# Antibody Fv designs against McrB

The target is mitomycin resistance protein McrB from Streptomyces lavendulae.

Target sequence: MTSSDGSDLTTLVNVGRSVARYFERIGITEIAQLRDRDPVELYERMSAAFGQRLDPCLLDTVMSAVDQAEGLPARPWWHYTPERKRLLAGEGHDRAGGTAGEGTA

Starting Fv, with heavy (HC) and light (LC) chains each numbered sequentially: VH: EVQLVESGAEVKKPGSSVKVSCKASGGSSTKYDISWVRQAPGQGLEWMGRIFTRFGSTRYAQKFQGRVTITADESTSTAYMELSSLRSEDTAVYYCARSRPSYLEGPFLYWGQGTTVTVSS VL: QSALTQPASVSGSLGQSVTISCTGTSSDVGDLPDVSWYQQHPGKAPNLMIYDIYRRSGVSNRFSGSKSGNTASLTISGLQAEDEADYYCSSRDDDDTYVFGGGTKLTVL

Structure prediction before any mutation:
Amino acid sequence: MTSSDGSDLTTLVNVGRSVARYFERIGITEIAQLRDRDPVELYERMSAAFGQRLDPCLLDTVMSAVDQAEGLPARPWWHYTPERKRLLAGEGHDRAGGTAGEGTA
Amino acid sequence: EVQLVESGAEVKKPGSSVKVSCKASGGSSTKYDISWVRQAPGQGLEWMGRIFTRFGSTRYAQKFQGRVTITADESTSTAYMELSSLRSEDTAVYYCARSRPSYLEGPFLYWGQGTTVTVSS
Amino acid sequence: QSALTQPASVSGSLGQSVTISCTGTSSDVGDLPDVSWYQQHPGKAPNLMIYDIYRRSGVSNRFSGSKSGNTASLTISGLQAEDEADYYCSSRDDDDTYVFGGGTKLTVL
């Protein structure tokens, strides 16, 4: 599709009406506004705007939306789940300090 | 538009160290994965390592382990790569490259202009 | 770097097509992980063209990616003089490090 650069967020894969409303609540209404955005920061702003911790799977969708705004391929949102879990768990510190039981990184 | 601007060219003697900077501008995020990739004259691209600025964690290619240190200063949106115990074969162009904010993996969407480091006696 | 094998050079005539291969030779036999393709003109930084098999937004449709088994391929159709450049594939290694192929010099005849 050559028309994916429209301003309507719902043209993005994984972004339906309800996800678009989360974006709109924090002032994001156009695809260009997603470029170079930190999906974790957006998710936290959404949670704050609604006064509660939102479903973590929403962050998967936000990650996908940011990718699409950068011109990367549209992937199903569940492809982002492992990375999202690492981001929310604070993973990113090197394994050098942790040797208790093998874990996946 | 995100831009990565690297520090200027360096001429170094064998055994010394070099520290190259990479300043990001034009973006809206301070949390990003910055990689350093080098290219010796007439040679291919060689990934050296990265920092994930959200957690300050680093990963280095085995070849450079012990000689390379990658750091970041979020207050200035600048990443640094320091390579120690320089040898003539470290003569190369050093690029910083950025993937998506808050992601641990590529691809590399933005590249610096490259910093030429020449190691000669 | 030795984990991804590319031909050292390829050539093609103006208006023709050329295909550059990138074959995984590291520990995993099977599906090649998400492969990216970069174009590099002399004196310039690399530029991302293809992520997996998809073009980055704004890249000409003359460039296409594909993969089969342990090999990714970049095909450039309708060759033009400005396509003369070095092309690199890259992939994530098993331990969250990156590897580049050795690069392919494309000469347009």
């Amino acid at each position: 599709m050559t028309s994916s650069d429209g301003s309507d967020l719902t043209t993005l894969v994984n972004v339906g009406r309800s996800v678009a409303r989360y974006f709109e609540r924090i002032g994001i209404t156009e695809i260009a506004q997603l470029r170079d955005r930190d999906p974790v920061e957006l998710y936290e702003r959404m949670s704050a705007a609604f006064g509660q911790r939102l479903d973590p799977c929403l962050l998967d969708t936000v990650m996908s939306a940011v990718d699409q705004a950068e011109g990367l391929p549209a992937r199903p949102w569940w492809h982002y789940t492992p990375e999202r879990k690492r981001l929310l768990a604070g993973e990113g510190h090197d394994r050098a300090g942790g040797t208790a039981g093998e874990g996946t990184a | 538009e995100v831009q990565l601007v690297e520090s200027g060219a360096e001429v170094k003697k064998p055994g010394s160290s070099v520290k190259v900077s990479c300043k990001a501008s034009g973006g809206s995020s301070t949390k990003y994965d910055i990689s350093w990739v080098r290219q010796a004259p007439g040679q291919g691209l060689e990934w050296m390592g990265r920092i994930f600025t959200r957690f300050g964690s680093t990963r280095y290619a085995q070849k450079f382990q012990g000689r390379v240190t990658i750091t970041a200063d979020e207050s200035t949106s600048t990443a640094y790569m320091e390579l120690s115990s320089l040898r003539s074969e470290d003569t190369a162009v050093y690029y910083c490259a950025r993937s998506r904010p808050s992601y641990l993996e590529g691809p590399f969407l933005y590249w610096g202009q490259g910093t030429t480091v020449t190691v000669s006696s | 770097q030795s984990a991804l094998t590319q031909p050292a050079s390829v050539s093609g005539s103006l208006g023709q097509s050329v295909t550059i291969s990138c074959t995984g030779t590291s520990s995993d036999v099977g599906d090649l992980p998400d492969v990216s393709w970069y174009q590099q003109h002399p004196g310039k930084a690399p530029n991302l063209m293809i992520y997996d098999i998809y073009r980055r937004s704004g890249v000409s449709n003359r460039f296409s990616g594909s993969k089969s088994g342990n090999t990714a391929s970049l095909t450039i159709s309708g060759l033009q003089a400005e396509d003369e450049a070095d092309y690199y594939c890259s992939s994530r290694d098993d331990d969250d490090t990156y590897v580049f192929g050795g690069g392919t010099k494309l000469t347009v005849l």

All structures and outcomes here are computed rather than measured, so they are plausible but untested predictions.

## HC CDR2 and its surroundings

Design 1 makes the change HC p.Arg54Tyr. The original arginine forms a salt bridge with target Asp38 and rests against Val40. Computed binding stays about level, so the starting Fv remains the parent, the best design so far. The tyrosine lies against target Leu87, which HC Phe55 lets go. New nonpolar contact may offset the lost charge pair.

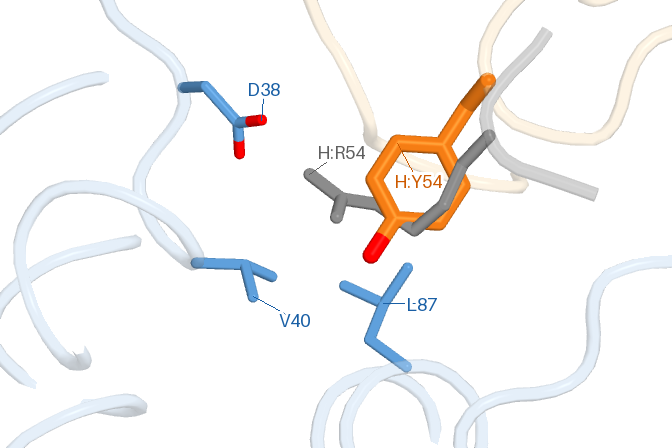
HC p.Arg54Tyr, with the old side chain in gray, the new one in orange, and target Asp38, Val40 and Leu87 in blue. Here and below, any dashes link polar atoms that lie close in one sampled model; the text counts only contacts that most of the models share.

Design 2 introduces HC p.Thr58Arg, at a position with no lasting target contact. The modelled interaction is essentially unchanged, and the parent stays. In a shifted pose, the arginine reaches target Gly101 and its backbone hydrogen-bonds to Thr104. This glycine-rich tail of McrB is probably too flexible to offer much grip.

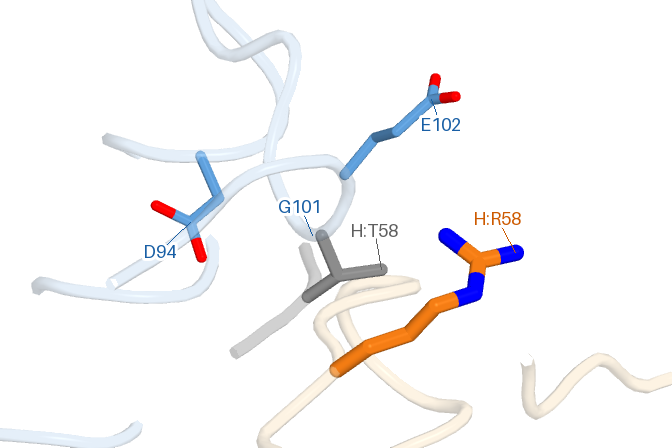
HC p.Thr58Arg, shown with target Asp94, Gly101 and Glu102.

## The HC loops and the target's helical face

Design 3 carries HC p.Leu104Phe in CDR3. The leucine touches target Glu83 and Arg86, with a hydrogen bond from its backbone to Glu83. The change is computed to be neutral and is not kept. The ring adds target Leu87 and His93 but the hydrogen bond disappears, suggesting an even trade.

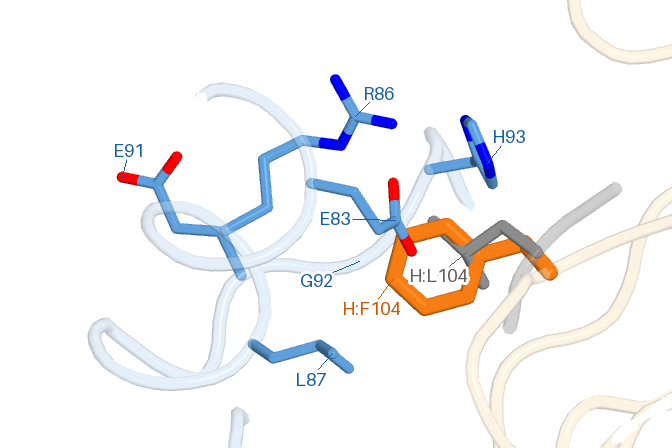
HC p.Leu104Phe among target Glu83, Arg86, Leu87 and His93.

Design 4 tests the adjacent position with HC p.Tyr103Arg. The tyrosine sits among target Pro39, Met63, Asp67 and Tyr80, hydrogen-bonding to the Met63 backbone. Computed binding goes up, and this design becomes the parent. The arginine retains the Met63 contacts and forms a salt bridge with target Asp67. As the pose moves, HC Glu105 also stops crowding the like-charged target Glu83, so a better charge match may explain the gain.

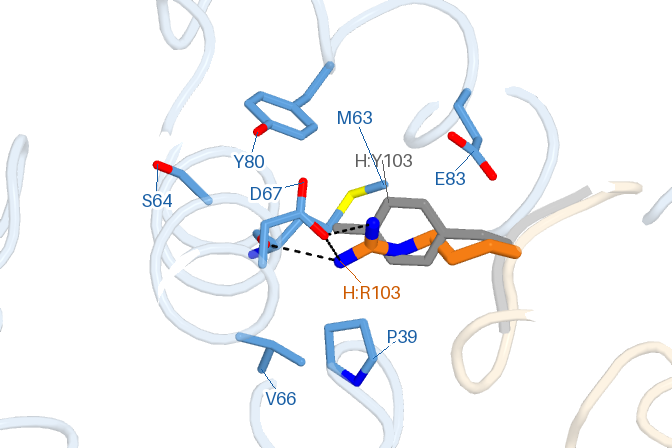
HC p.Tyr103Arg with target Pro39, Met63, Asp67 and Tyr80.

Design 5 combines HC p.Phe52Asn, HC p.Arg103Phe and HC p.Leu104Pro. In the parent, HC Phe52 in CDR2 touches target Leu87 and Glu91, HC Arg103 holds target Met63 and Asp67, and HC Leu104 meets target Glu91. The combination is expected to hurt and is dropped. The asparagine hydrogen-bonds to target Glu91, the phenylalanine contacts Pro39, Met63 and Leu87, and the proline only grazes Arg86. This design alone cannot assign the blame.

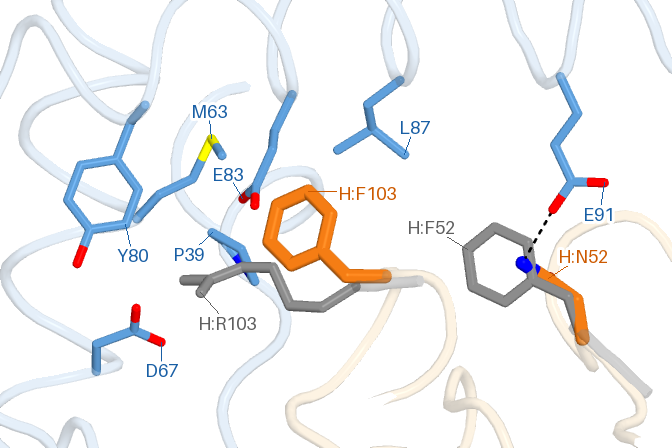
HC p.Arg103Phe and HC p.Phe52Asn with target Pro39, Met63, Leu87 and Glu91.

Design 6 makes the single change HC p.Phe52His, replacing the ring that lies on target Leu87 and Glu91. The modelled interaction gets weaker, so phenylalanine stays. Histidine scarcely reaches target Leu87 and Asp94, and HC Arg54 loses its salt bridge to target Asp38. The position seems to prefer a nonpolar ring, which would also fit the result with asparagine.

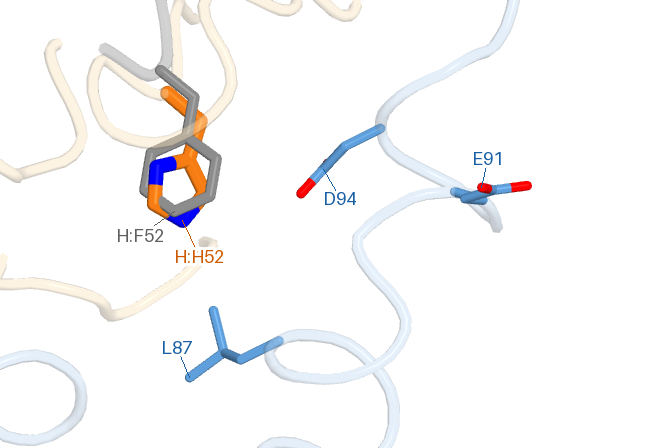
HC p.Phe52His near target Leu87, Glu91 and Asp94.

Design 7 applies HC p.Ser102Ile to a CDR3 serine that hydrogen-bonds to target Asp38. Predicted binding is much the same, and the change is set aside. Isoleucine nestles against target Asp38, Pro39, Val40 and Leu87, while HC Phe52 and HC Arg54 give up contact with Leu87 and Val40, respectively. Packing appears to be redistributed more than increased.

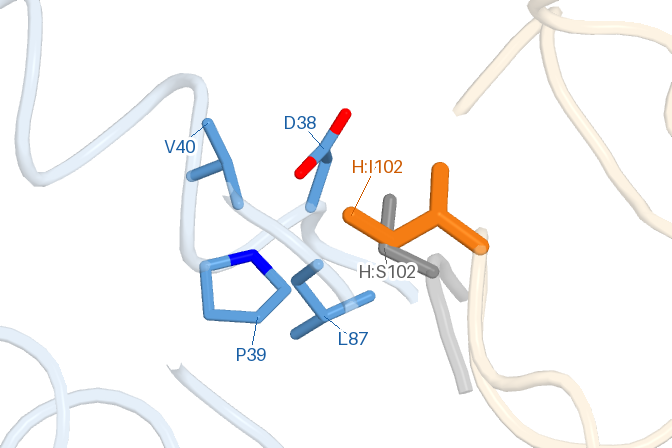
HC p.Ser102Ile with target Asp38, Pro39, Val40 and Leu87.

Design 8 brings HC p.Ser28Thr into CDR1, where the serine touches target Asp36 and hydrogen-bonds to it through its own backbone. The change is expected to make little difference and is not adopted. Threonine keeps that bond and adds one to the Asp36 backbone. Either small hydroxyl side chain seems adequate in this parent.

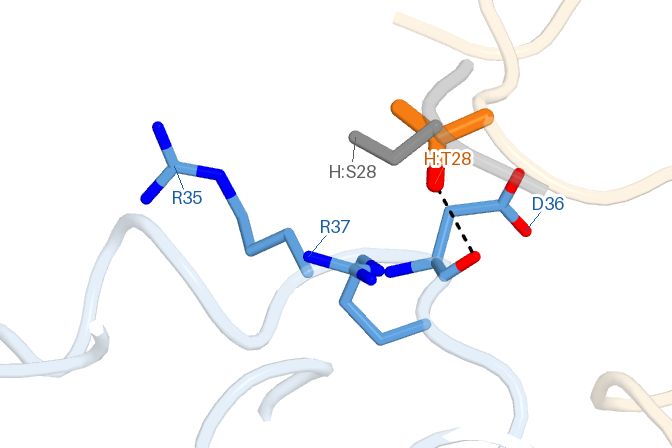
HC p.Ser28Thr beside target Arg35, Asp36 and Arg37.

Design 9 takes HC p.Arg103Phe on its own, replacing the arginine that engages target Met63 and Asp67. It is a slightly better predicted binder and becomes the parent. The ring fits among target Pro39, Met63, Asp67, Tyr80 and Glu83, and HC Leu104 regains contact with target Glu83 and Arg86. Broad packing can apparently replace the salt bridge; the starting tyrosine may have paid a cost for burying its hydroxyl here. The loss in design 5 therefore probably involves its other changes.

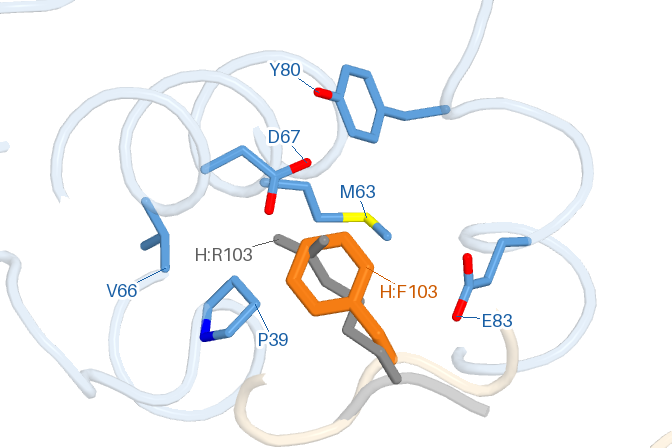
HC p.Arg103Phe among target Pro39, Met63, Asp67, Tyr80 and Glu83.

## LC CDR1 and the tip of HC CDR3

Design 10 introduces LC p.Pro33Glu, where the proline has no consistent contact with McrB. The change is computed to be unfavorable and is discarded. The glutamate's backbone hydrogen-bonds to target Arg75, but in the altered pose HC Phe103 leaves target Pro39 and Glu83, and HC Arg50 approaches the like-charged target Arg86. The rigid proline may support the interface indirectly by shaping its loop.

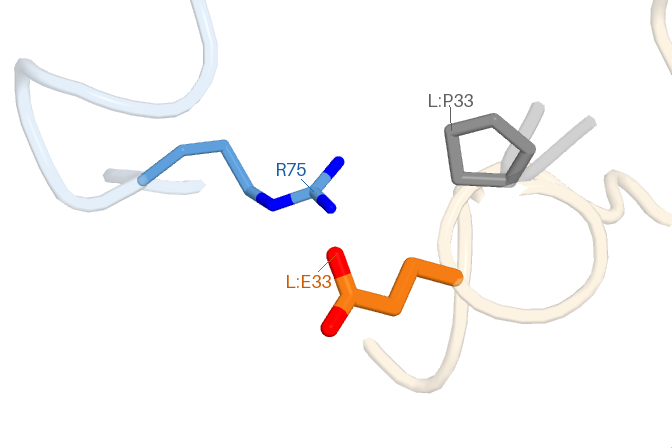
LC p.Pro33Glu with target Arg75.

Design 11 makes the change HC p.Leu104Ile. In this parent, the leucine lies along target Glu83, Arg86 and Leu87, its backbone bonded to Glu83. Computed binding goes down, and leucine is retained. Isoleucine preserves the hydrogen bond but packs only against target Arg86. Since phenylalanine is tolerated in design 3, branching close to the backbone is a likelier problem than size.

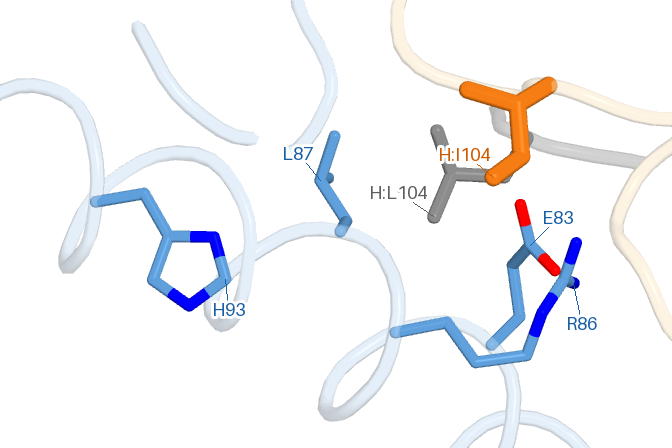
HC p.Leu104Ile with target Glu83, Arg86, Leu87 and His93.

Design 12 joins HC p.Leu104Pro with LC p.Asp31Asn and LC p.Asp34Tyr. The leucine has the contacts just described, LC Asp31 has no stable partner, and LC Asp34 forms a salt bridge with target Arg75. The result is a poorer predicted binder, so the parent stands. Proline leaves the helix for target Ala105, asparagine remains unengaged, and tyrosine leans on Arg75 without pairing charges. Proline lacks a backbone NH to donate to target Glu83, which may contribute, but the changes are not separated.

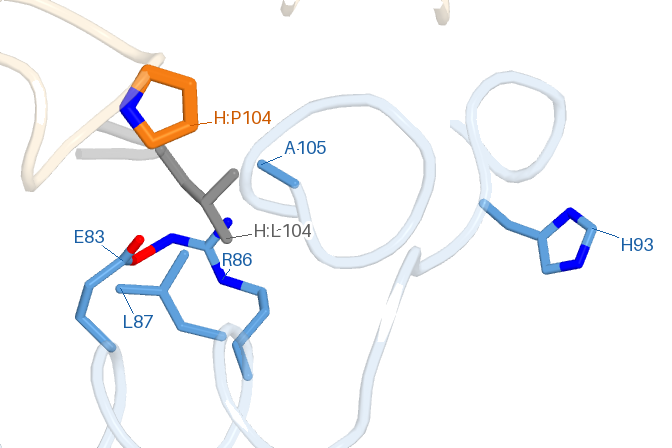
HC p.Leu104Pro with target Glu83, Arg86, Leu87 and Ala105.

## HC CDR3 and LC CDR2

Design 13 combines HC p.Arg98Lys, HC p.Ser102Trp and HC p.Phe103Tyr. The arginine pairs with target Asp36, the serine hydrogen-bonds to Asp38, and the phenylalanine occupies the hollow around Met63. The modelled interaction gets stronger, and all three changes pass into the new parent.

Lysine keeps the salt bridge, while the tip of the loop rearranges its contacts. HC Trp102 takes over the hollow, touching target Pro39, Met63, Val66, Asp67, Tyr80 and Leu87, and HC Tyr103 is left against target Glu83. The large indole plausibly suits this mostly nonpolar surface, although this design does not isolate its effect.

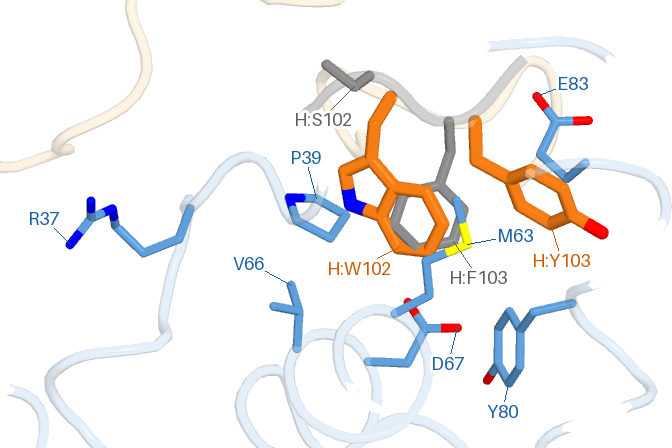
HC p.Ser102Trp and HC p.Phe103Tyr with target Pro39, Met63, Val66, Asp67, Tyr80 and Glu83.

Design 14 carries HC p.Trp102Ser, HC p.Tyr103Arg and LC p.Tyr54Glu. These replace the tryptophan in the hollow, the tyrosine on target Glu83 and a CDR2 tyrosine on target Pro73. Computed binding goes down, and none is kept. Serine bonds to target Asp38 and touches Leu87, arginine bridges Asp67 and Glu83, and glutamate still meets Pro73. The new charge pairs seem not to repay the lost aromatic packing, though the LC change may share responsibility.

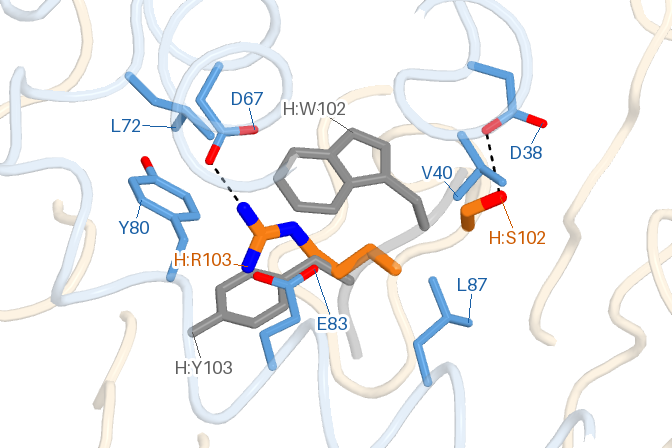
HC p.Trp102Ser and HC p.Tyr103Arg with target Asp38, Asp67, Glu83 and Leu87.

Design 15 tests LC p.Asp52Tyr, at a CDR2 position that makes no sustained target contact. The change is expected to hurt and is left out. Tyrosine finds no partner either, and HC Trp102 loses touch with target Leu87. The contacts do not clearly explain this result.

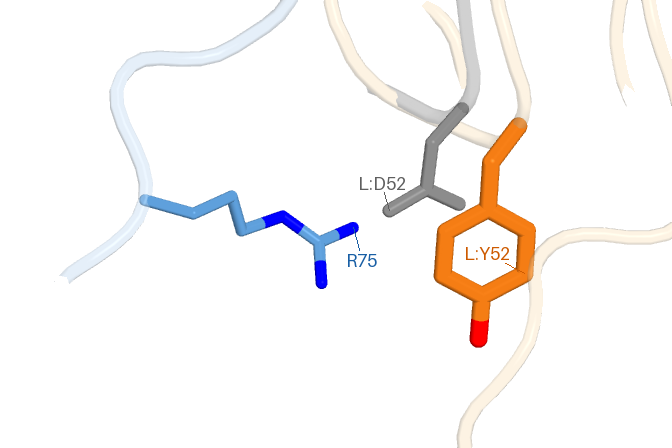
LC p.Asp52Tyr with target Arg75.

## The target loops around Asp36 and Pro73

Design 16 makes the reversion HC p.Lys98Arg, where lysine both touches and charge-pairs with target Asp36. Computed binding holds steady, and the parent keeps lysine. Arginine forms the same salt bridge, so either positive side chain appears to serve. This points to HC positions 102 and 103 as the source of the gain in design 13.

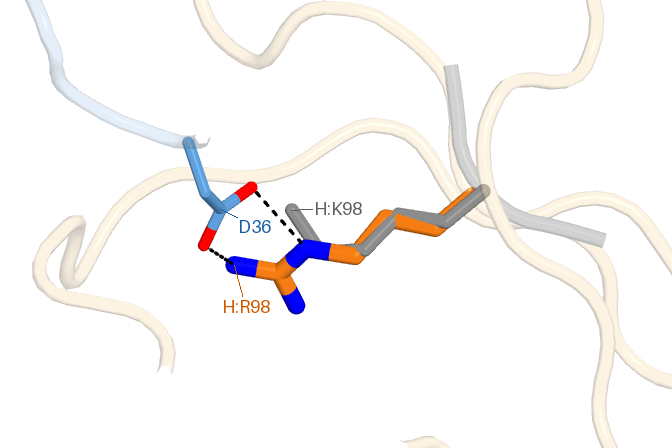
HC p.Lys98Arg beside target Asp36.

Design 17 groups HC p.Ser28Thr, HC p.Lys98Arg and LC p.Tyr54Glu. In the parent, the serine touches and hydrogen-bonds to target Arg37, the lysine pairs with Asp36, and the tyrosine rests on Pro73. This is probably a poorer predicted binder, and it is not carried forward. Threonine only brushes target Asp36, arginine keeps the salt bridge, and glutamate stays on Pro73 while pairing with Arg75. The shifted pose takes HC Phe55 and HC Trp102 off target Leu87, which may outweigh the new charge pair.

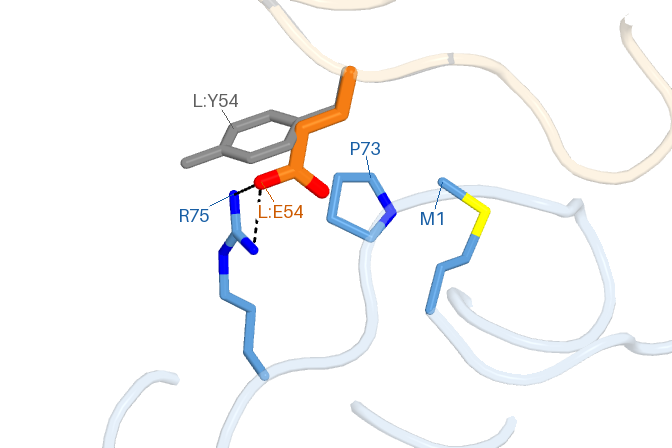
LC p.Tyr54Glu with target Met1, Pro73 and Arg75, the old binder overlaid on the new pose.

## The whole interface

The best design overall is design 13, a far better predicted binder than the starting Fv, with an interface modelled at moderate confidence. Its net changes are HC p.Arg98Lys and HC p.Ser102Trp, since HC position 103 returns to tyrosine.

Final sequence: VH: EVQLVESGAEVKKPGSSVKVSCKASGGSSTKYDISWVRQAPGQGLEWMGRIFTRFGSTRYAQKFQGRVTITADESTSTAYMELSSLRSEDTAVYYCAKSRPWYLEGPFLYWGQGTTVTVSS VL: QSALTQPASVSGSLGQSVTISCTGTSSDVGDLPDVSWYQQHPGKAPNLMIYDIYRRSGVSNRFSGSKSGNTASLTISGLQAEDEADYYCSSRDDDDTYVFGGGTKLTVL

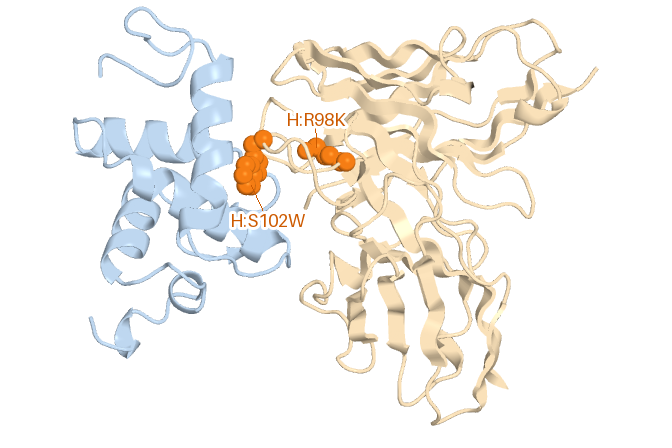
The final complex, with McrB in pale blue, the Fv in pale orange and side chains that differ from the start as orange spheres.

The predictions favor a large aromatic side chain from HC CDR3 in the hollow lined by target Pro39, Met63, Val66 and Tyr80. HC Phe103 can fill this role, but the best arrangement has HC Trp102 there and HC Tyr103 alongside. Nearby, they favor the nonpolar ring of HC Phe52 and leucine or phenylalanine at HC position 104.

Around this center, positive side chains meet the target's acids in the final model: lysine or arginine at HC position 98 for Asp36, HC Arg100 for Asp67, and LC Arg56 for Glu70. HC Arg54 pairs with target Asp38 and Glu91, although tyrosine does about as well in the starting Fv. HC Pro107, HC Leu109, LC Tyr51 and LC Tyr54 supply nonpolar cover for target Leu72 and Pro73.

The predictions argue against histidine at HC position 52, isoleucine at HC position 104, LC p.Pro33Glu and LC p.Asp52Tyr, the last two despite the original residues lacking steady target contacts. HC p.Phe52Asn, HC p.Leu104Pro and LC p.Tyr54Glu are also suspect, though seen only in combinations. A new polar contact is generally not expected to help if it costs aromatic packing in and around the hollow.